# Nanobody mutations against the copper chaperone PCu(A)C

The target is the copper chaperone PCu(A)C from Betaproteobacteria.

Target sequence: MKLLHTLLALGLAISGAAHAAGAHGHEDKPLHGGIVAEAKDLDYEFVARADRLQLYVRDHGKPVNPAGATAKVTLLAGGGSREVPLQPMADRLEAAGSFQVAAGTKAVAVVALAGKPPVSVRFVLK

Starting nanobody, numbered sequentially along its chain: QVQLVETGGGLVQPGGSLRLSCTASGFDPRIVLSNWVRQAPGKGLEWLSSISRDETFILYADSVKGRFTISRDNAKNTLYLQMNSLQPDDTAVYFCAKSIEDDPDLIMKYWGQGTQVTVSS

A model of the two together, with the target as the first chain:
């Protein structure tokens, strides 16, 4: 149970109860064809292609400016690991290269947005 | 299990330099960052710097940026903090700590016992 919702001590039936206004602002479908995962009230979408790794950050559906962020992704495949730094772009964090992106590959992103402590976010590629 | 031991603390005059070392033993594949943290007398913990295993992720607190340099030697399983231009406000116990990936907050699971740095004339 990670994670966030503002909620969490409430325990109420909803329609007849009115309660925790839902946490649904954080349940995101992919906007870029990637895998979405949540950490610390933000949504991260990771897009992994053989030539490019991309990470998009959203706050309740609104894109977060990646300027000034520091990030890396660790790809775990074939009994080994590969760390890949991501560079901030206008709307995402990105690395170009040559990557193994088979289904089932695990990825761990460590991201420090400008002025914020680092967080980790896990993904499993499909 | 992982054990961490800091060395290199001591007394230094303002403007001086020290290099701290942190030697790790044991293994935990979940470790993703190695960190330096300090605690000044009567104050809480202050994070200073983090570095990843391959050294591609490096981050500094504003209070030490430009004066302190984190580095590591993976063959010796050792983390370093080079501290330059030290001032009395840098007086603290300095800890190394390692964060694991299992927690999105990157909580530091493993800590050394700390080494004292004192900056005084």

All structures and outcomes here are computed predictions, and none has been measured.

## Step 1

What happens when the binder takes aspartate in place of Ser52 in CDR2 and glycine in place of Pro104 in CDR3?

Result: The pair ranks higher and becomes the incumbent, the design on which further mutations are made. Where Ser52 rests against target Lys72, aspartate forms a salt bridge. Glycine, like the proline before it, makes a backbone hydrogen bond with target Ser120.

The binder also shifts, bringing its framework Trp47 onto target Lys116, Pro117 and Pro118. Binder Val32 leaves target Val110, and binder Asp54 loses its packing and backbone hydrogen bond with target Glu83. Neither mutation can be credited alone.

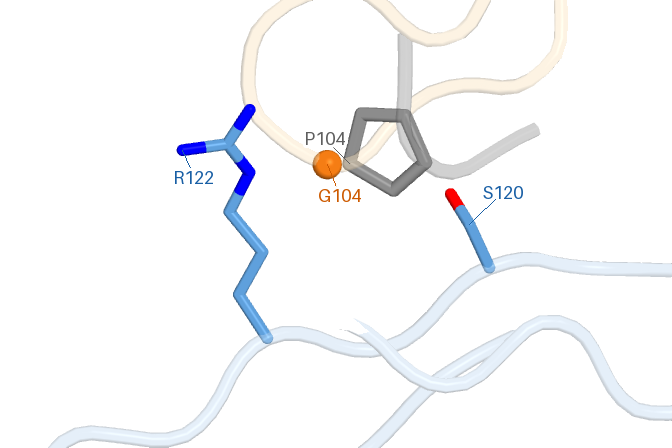
Glycine (new, orange) in place of Pro104 (old, gray) near target Ser120 and Arg122 (blue), with the old binder overlaid on the new pose. In every panel, a dashed line is a polar contact in that particular model; the discussion ignores those that don't recur across predictions.

## Step 2

How does the binder fare with tyrosine in place of Ser50 in CDR2 and glutamine in place of Gly104?

Result: It ranks far below the incumbent. Ser50 only grazes target Pro118, while Gly104 hydrogen-bonds to target Ser120. The variant has no reliable pose, so crowding by either larger side chain is only a possibility.

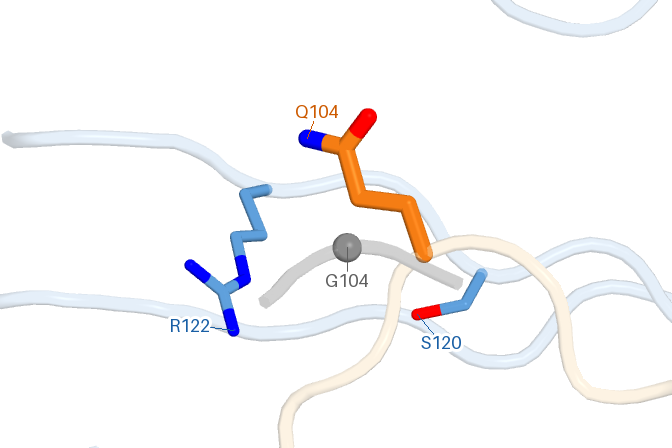
Glutamine in place of Gly104, near target Ser120 and Arg122.

## Step 3

What about glutamate in place of Ser50, on its own?

Result: Predicted binding is greatly reduced. The model cannot place this variant with confidence. Serine's faint contact with target Pro118 need not mean spare room, and glutamate may force both bulk and charge against that nonpolar ring.

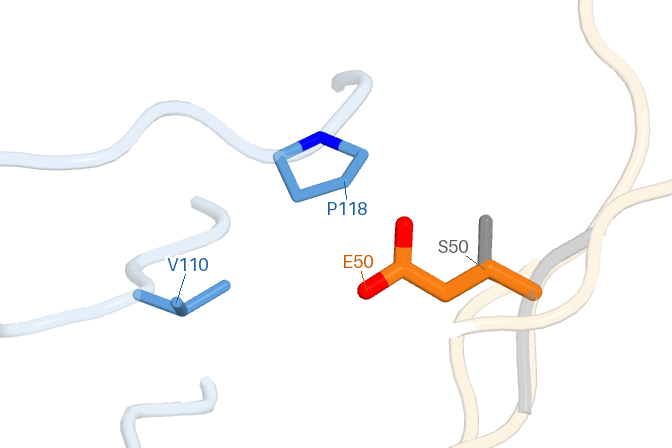
Glutamate in place of Ser50, overlaid on the earlier pose near target Val110 and Pro118.

## Step 4

In CDR3, what follows from tyrosine in place of Glu101 and threonine in place of Gly104?

Result: The pair is expected to hurt badly. Glu101 lies against target Val108 and forms a salt bridge with target Arg122, which neutral tyrosine cannot reproduce. Threonine may also restrict the loop where it bonds to target Ser120, but no dependable pose is available to check either idea.

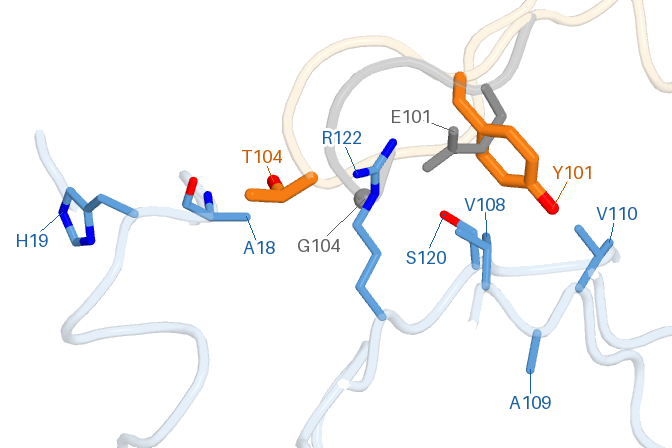
Tyrosine in place of Glu101 and threonine in place of Gly104, overlaid on the earlier pose near target Val108, Ser120 and Arg122.

## Step 5

Suppose CDR2 carries tryptophan in place of Phe57 and phenylalanine in place of Leu59. What would you expect?

Result: This variant comes out far behind in the prediction. Phe57 covers target Thr70, Ala71, Lys72, Val110 and Pro118, and Leu59 meets target Thr70, Ala112 and Pro118. Enlarging both may overfill their shared patch, though the new arrangement is uncertain.

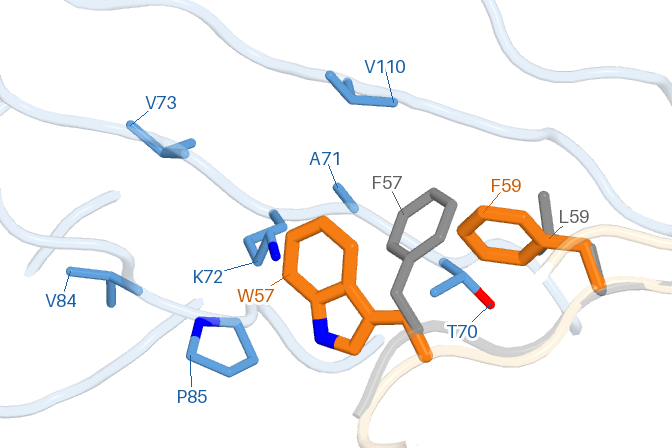
Tryptophan in place of Phe57 and phenylalanine in place of Leu59, overlaid on the earlier pose near target Thr70, Lys72 and Val110.

## Step 6

And asparagine in place of Phe57?

Result: It is predicted to be severely damaging. No trustworthy pose remains. A short polar amide is probably a poor substitute for the ring against the nonpolar surface around target Val110.

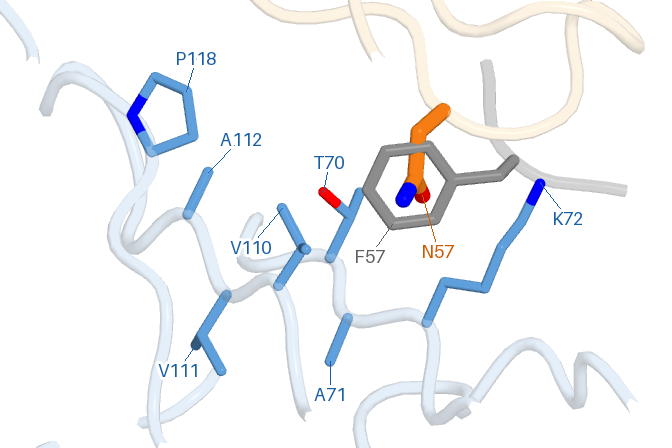
Asparagine in place of Phe57, near target Thr70, Ala71, Lys72 and Val110.

## Step 7

What does glutamate in place of Asp103 do in CDR3?

Result: Predicted binding is essentially unchanged, and the incumbent stays. Although the pose shifts, either acid only brushes target Arg122. The extra methylene keeps the charge and finds no substantial contact.

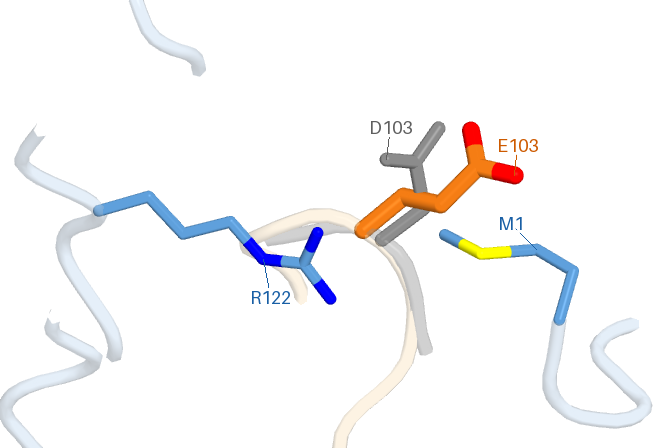
Glutamate in place of Asp103 near target Met1 and Arg122, with the old binder overlaid on the new pose.

## Step 8

Where would you rank threonine in place of Asp52, together with aspartate in place of Glu101?

Result: It ranks far lower. Both original residues form salt bridges, Asp52 with target Lys72 and Glu101 with target Arg122. Threonine removes one charge, and aspartate shortens the other's reach. Either could matter, and the variant's placement is too uncertain to say more.

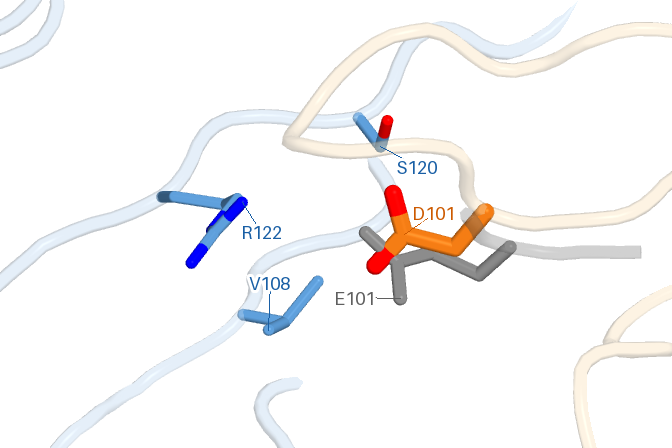
Aspartate in place of Glu101, near target Val108, Ser120 and Arg122.

## Step 9

What comes of asparagine in place of Leu33 in CDR1, with aspartate in place of Gly104?

Result: Together they sharply reduce predicted binding. No clear pose emerges. Leu33 offers a nonpolar partner to target Pro118, which asparagine would likely match poorly, while aspartate might disturb the backbone bond to target Ser120.

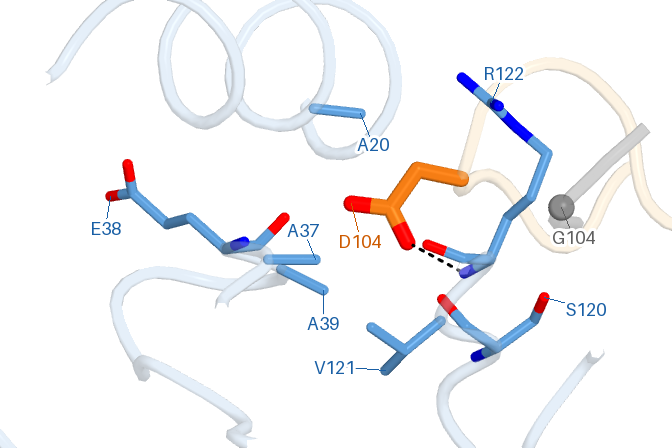
Aspartate in place of Gly104, near target Ser120, Val121 and Arg122.

## Step 10

What if aspartate in place of Gly104 comes with serine in place of Leu106, also in CDR3?

Result: The prediction puts this pair far behind. Leu106 lies along target Pro118, Val119 and Ser120, a stretch that little serine could hardly cover. That is a plausible cause, but the pose is unresolved and the aspartate may contribute.

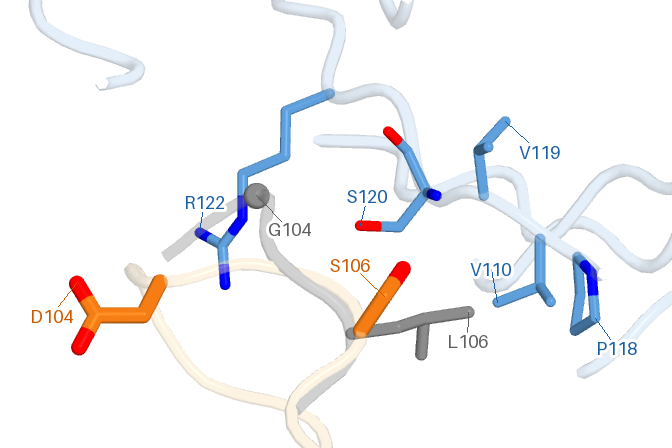
Serine in place of Leu106 and aspartate in place of Gly104, overlaid on the earlier pose near target Pro118, Val119 and Ser120.

## Step 11

How does CDR3 respond to histidine in place of Asp105 and phenylalanine in place of Leu106?

Result: The combination is predicted to be highly damaging. Asp105 only skims target Ala18 and Ser120, so suspicion falls more on replacing the well-packed leucine with a rigid ring. With paired mutations and no credible pose, that remains an inference.

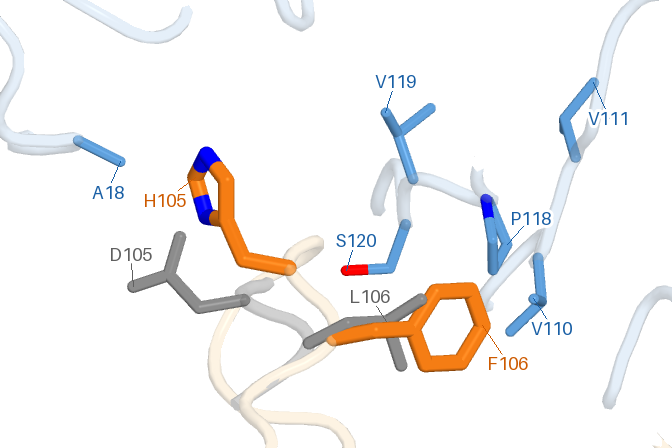
Phenylalanine in place of Leu106 and histidine in place of Asp105, overlaid on the earlier pose near target Ala18, Pro118, Val119 and Ser120.

## Step 12

What does asparagine in place of Leu106 do by itself?

Result: This mutation is expected to hurt greatly. The model finds no convincing placement. Asparagine is branched like leucine but smaller and polar, which suggests that the target stretch from Pro118 to Ser120 needs nonpolar cover.

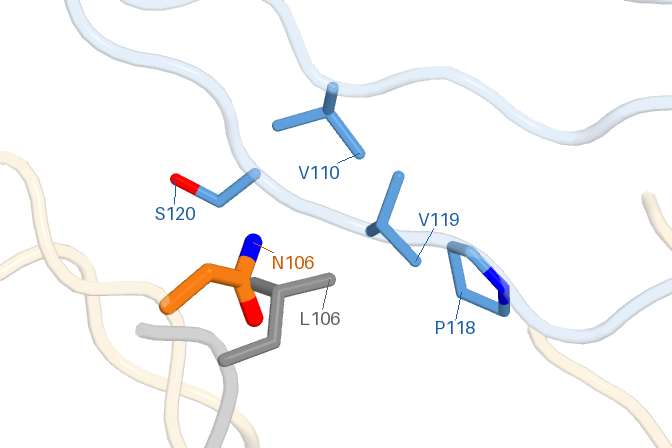
Asparagine in place of Leu106, near target Val110, Pro118, Val119 and Ser120.

## Step 13

Back in CDR2, how does phenylalanine in place of Ser50 compare?

Result: It ranks far below the incumbent. A ring might seem a natural partner for target Pro118, yet no reliable pose results. Tyrosine, glutamate and phenylalanine differ in chemistry but all exceed serine in size, so limited space is the simplest inference.

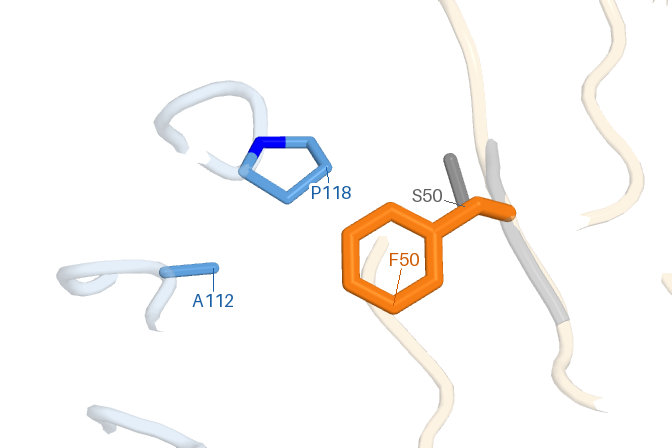
Phenylalanine in place of Ser50, overlaid on the earlier pose near target Ala112 and Pro118.

## Step 14

What is the effect of arginine in place of Asp54 in CDR2 and tyrosine in place of Asp103?

Result: The pair is predicted to be tolerated, ranking about level, and is not kept. Arginine removes a like-charge pairing with target Glu83 but scarcely reaches it, and the shifted pose brings binder Asp52 near that same acid. One repulsion may simply replace another. Tyrosine makes only glancing contact with target Leu3, Thr6 and Arg122.

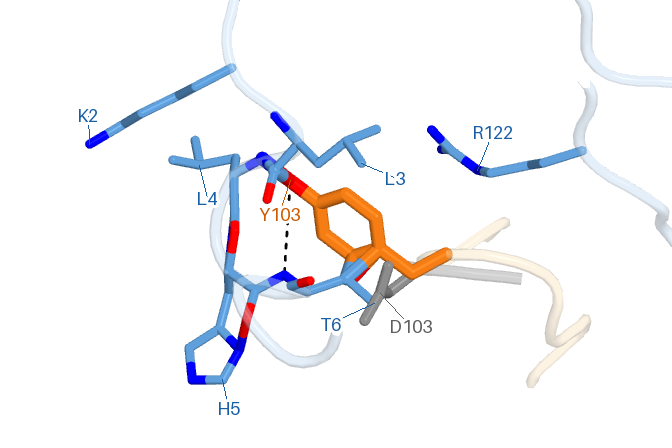
Tyrosine in place of Asp103 near target Leu3, Thr6 and Arg122, with the old binder overlaid on the new pose.

## Step 15

Consider phenylalanine in place of Gly104 and glutamate in place of Asp105. Where does the design land?

Result: It comes out behind in the prediction. Phenylalanine trades glycine's bond to target Ser120 for packing against target Val108 and Arg122. The pose shifts, and binder Glu101 loses both those partners, salt bridge included, hydrogen-bonding to target Ser120 instead. The ring may thus displace a more useful interaction. Binder Glu105 only grazes target Ser120.

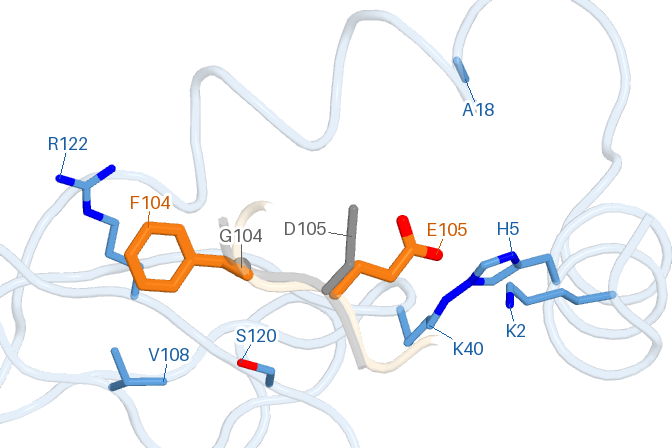
Phenylalanine in place of Gly104 and glutamate in place of Asp105, near target Val108, Ser120 and Arg122.

## Step 16

How about methionine in place of Phe57?

Result: Predicted binding is greatly improved, and this variant becomes the incumbent. Methionine keeps the contacts with target Thr70, Ala71, Lys72 and Val110 and gives up Pro118, so the contacts alone do not explain the gain. Perhaps a flexible nonpolar chain fits these strands better than a rigid ring, while supplying the hydrophobic surface that asparagine lacks.

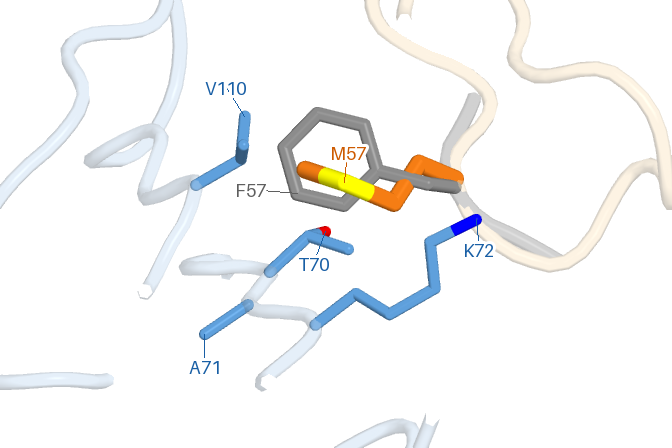
Methionine in place of Phe57 near target Thr70, Ala71, Lys72 and Val110, with the old binder overlaid on the new pose.

## Step 17

What happens in CDR2 with glutamine in place of Asp54 and tryptophan in place of Thr56?

Result: The pair comes out ahead in the prediction and is carried forward. In the outgoing incumbent, Asp54 forms a salt bridge with target Lys72 but sits near the like charge of target Glu83. Neutral glutamine hydrogen-bonds to both. Where threonine meets only target Pro85, tryptophan also spreads across Lys72, Glu83 and Val84, and binder Met57 gains contact with target Val111. Either mutation, or both, could account for the gain.

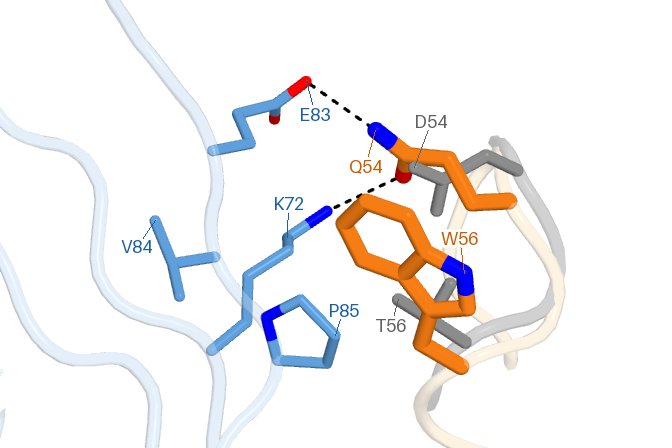
Tryptophan in place of Thr56 and glutamine in place of Asp54, near target Lys72, Glu83, Val84 and Pro85.

## Step 18

What would you predict for aspartate in place of Gln54 and glutamate in place of Asp105?

Result: The variant ranks lower, and the incumbent stays. Glutamine's hydrogen bonds to target Lys72 and Glu83 give way to an acid beside Glu83, and binder Arg53 loses its salt bridge to that residue. These losses plausibly outweigh the new backbone hydrogen bond between binder Glu105 and target Ser120, though neither mutation is isolated.

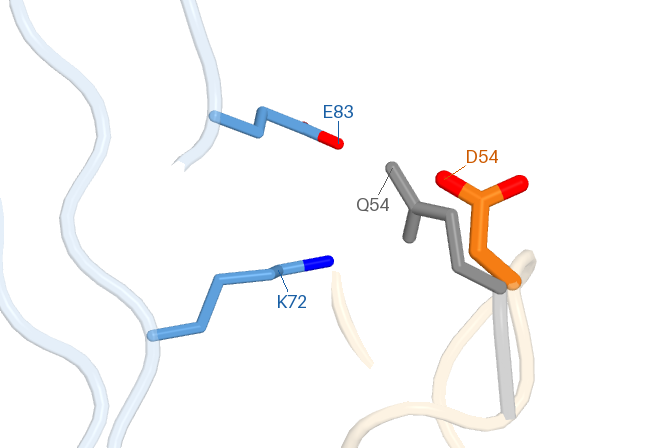
Aspartate in place of Gln54, near target Lys72 and Glu83.

## What this target wants from a binder

The best design overall comes from step 17 and ranks far higher than the start. It carries Asp52, Gln54, Trp56, Met57 and Gly104, and its interface is predicted with confidence.

Final sequence: QVQLVETGGGLVQPGGSLRLSCTASGFDPRIVLSNWVRQAPGKGLEWLSSIDRQEWMILYADSVKGRFTISRDNAKNTLYLQMNSLQPDDTAVYFCAKSIEDDGDLIMKYWGQGTQVTVSS

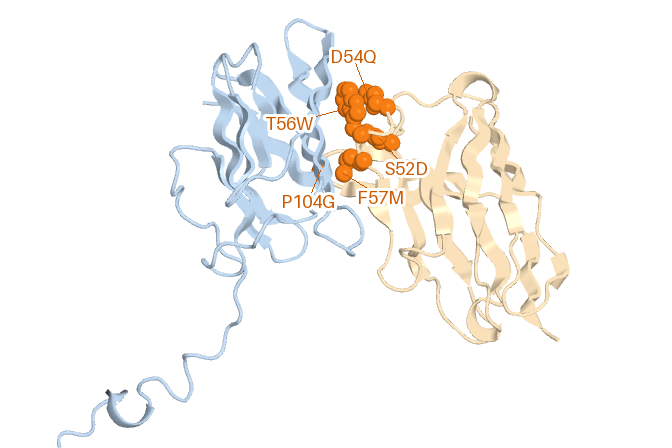
The whole final complex, with the target pale blue, the binder pale orange and the side chains that differ from the start as orange spheres.

The predictions favor well-fitted nonpolar side chains on the target's strands and around its Pro118. The clearest evidence is for methionine at binder position 57 and leucine at 106, both positions probed by single mutations. Binder Leu33, Trp47 and Leu59 also surround that proline, while binder Trp56 covers target Glu83 to Pro85.

They also favor matched polar partners: binder Asp52 for target Lys72, binder Glu101 for target Arg122, binder Arg53 for target Glu83, and a neutral amide at binder position 54 between the target's Lys72 and Glu83. Binder Gly104 hydrogen-bonds to target Ser120 without adding bulk. These preferences rest on modelled contacts and paired mutations, so they are less certain.

The predictions argue against large side chains at binder position 50, short polar ones at 57 or 106 and, more tentatively, an acid at 54 or bulk at 104. Binder position 103 appears permissive, with little predicted gain or loss from the substitutions tried.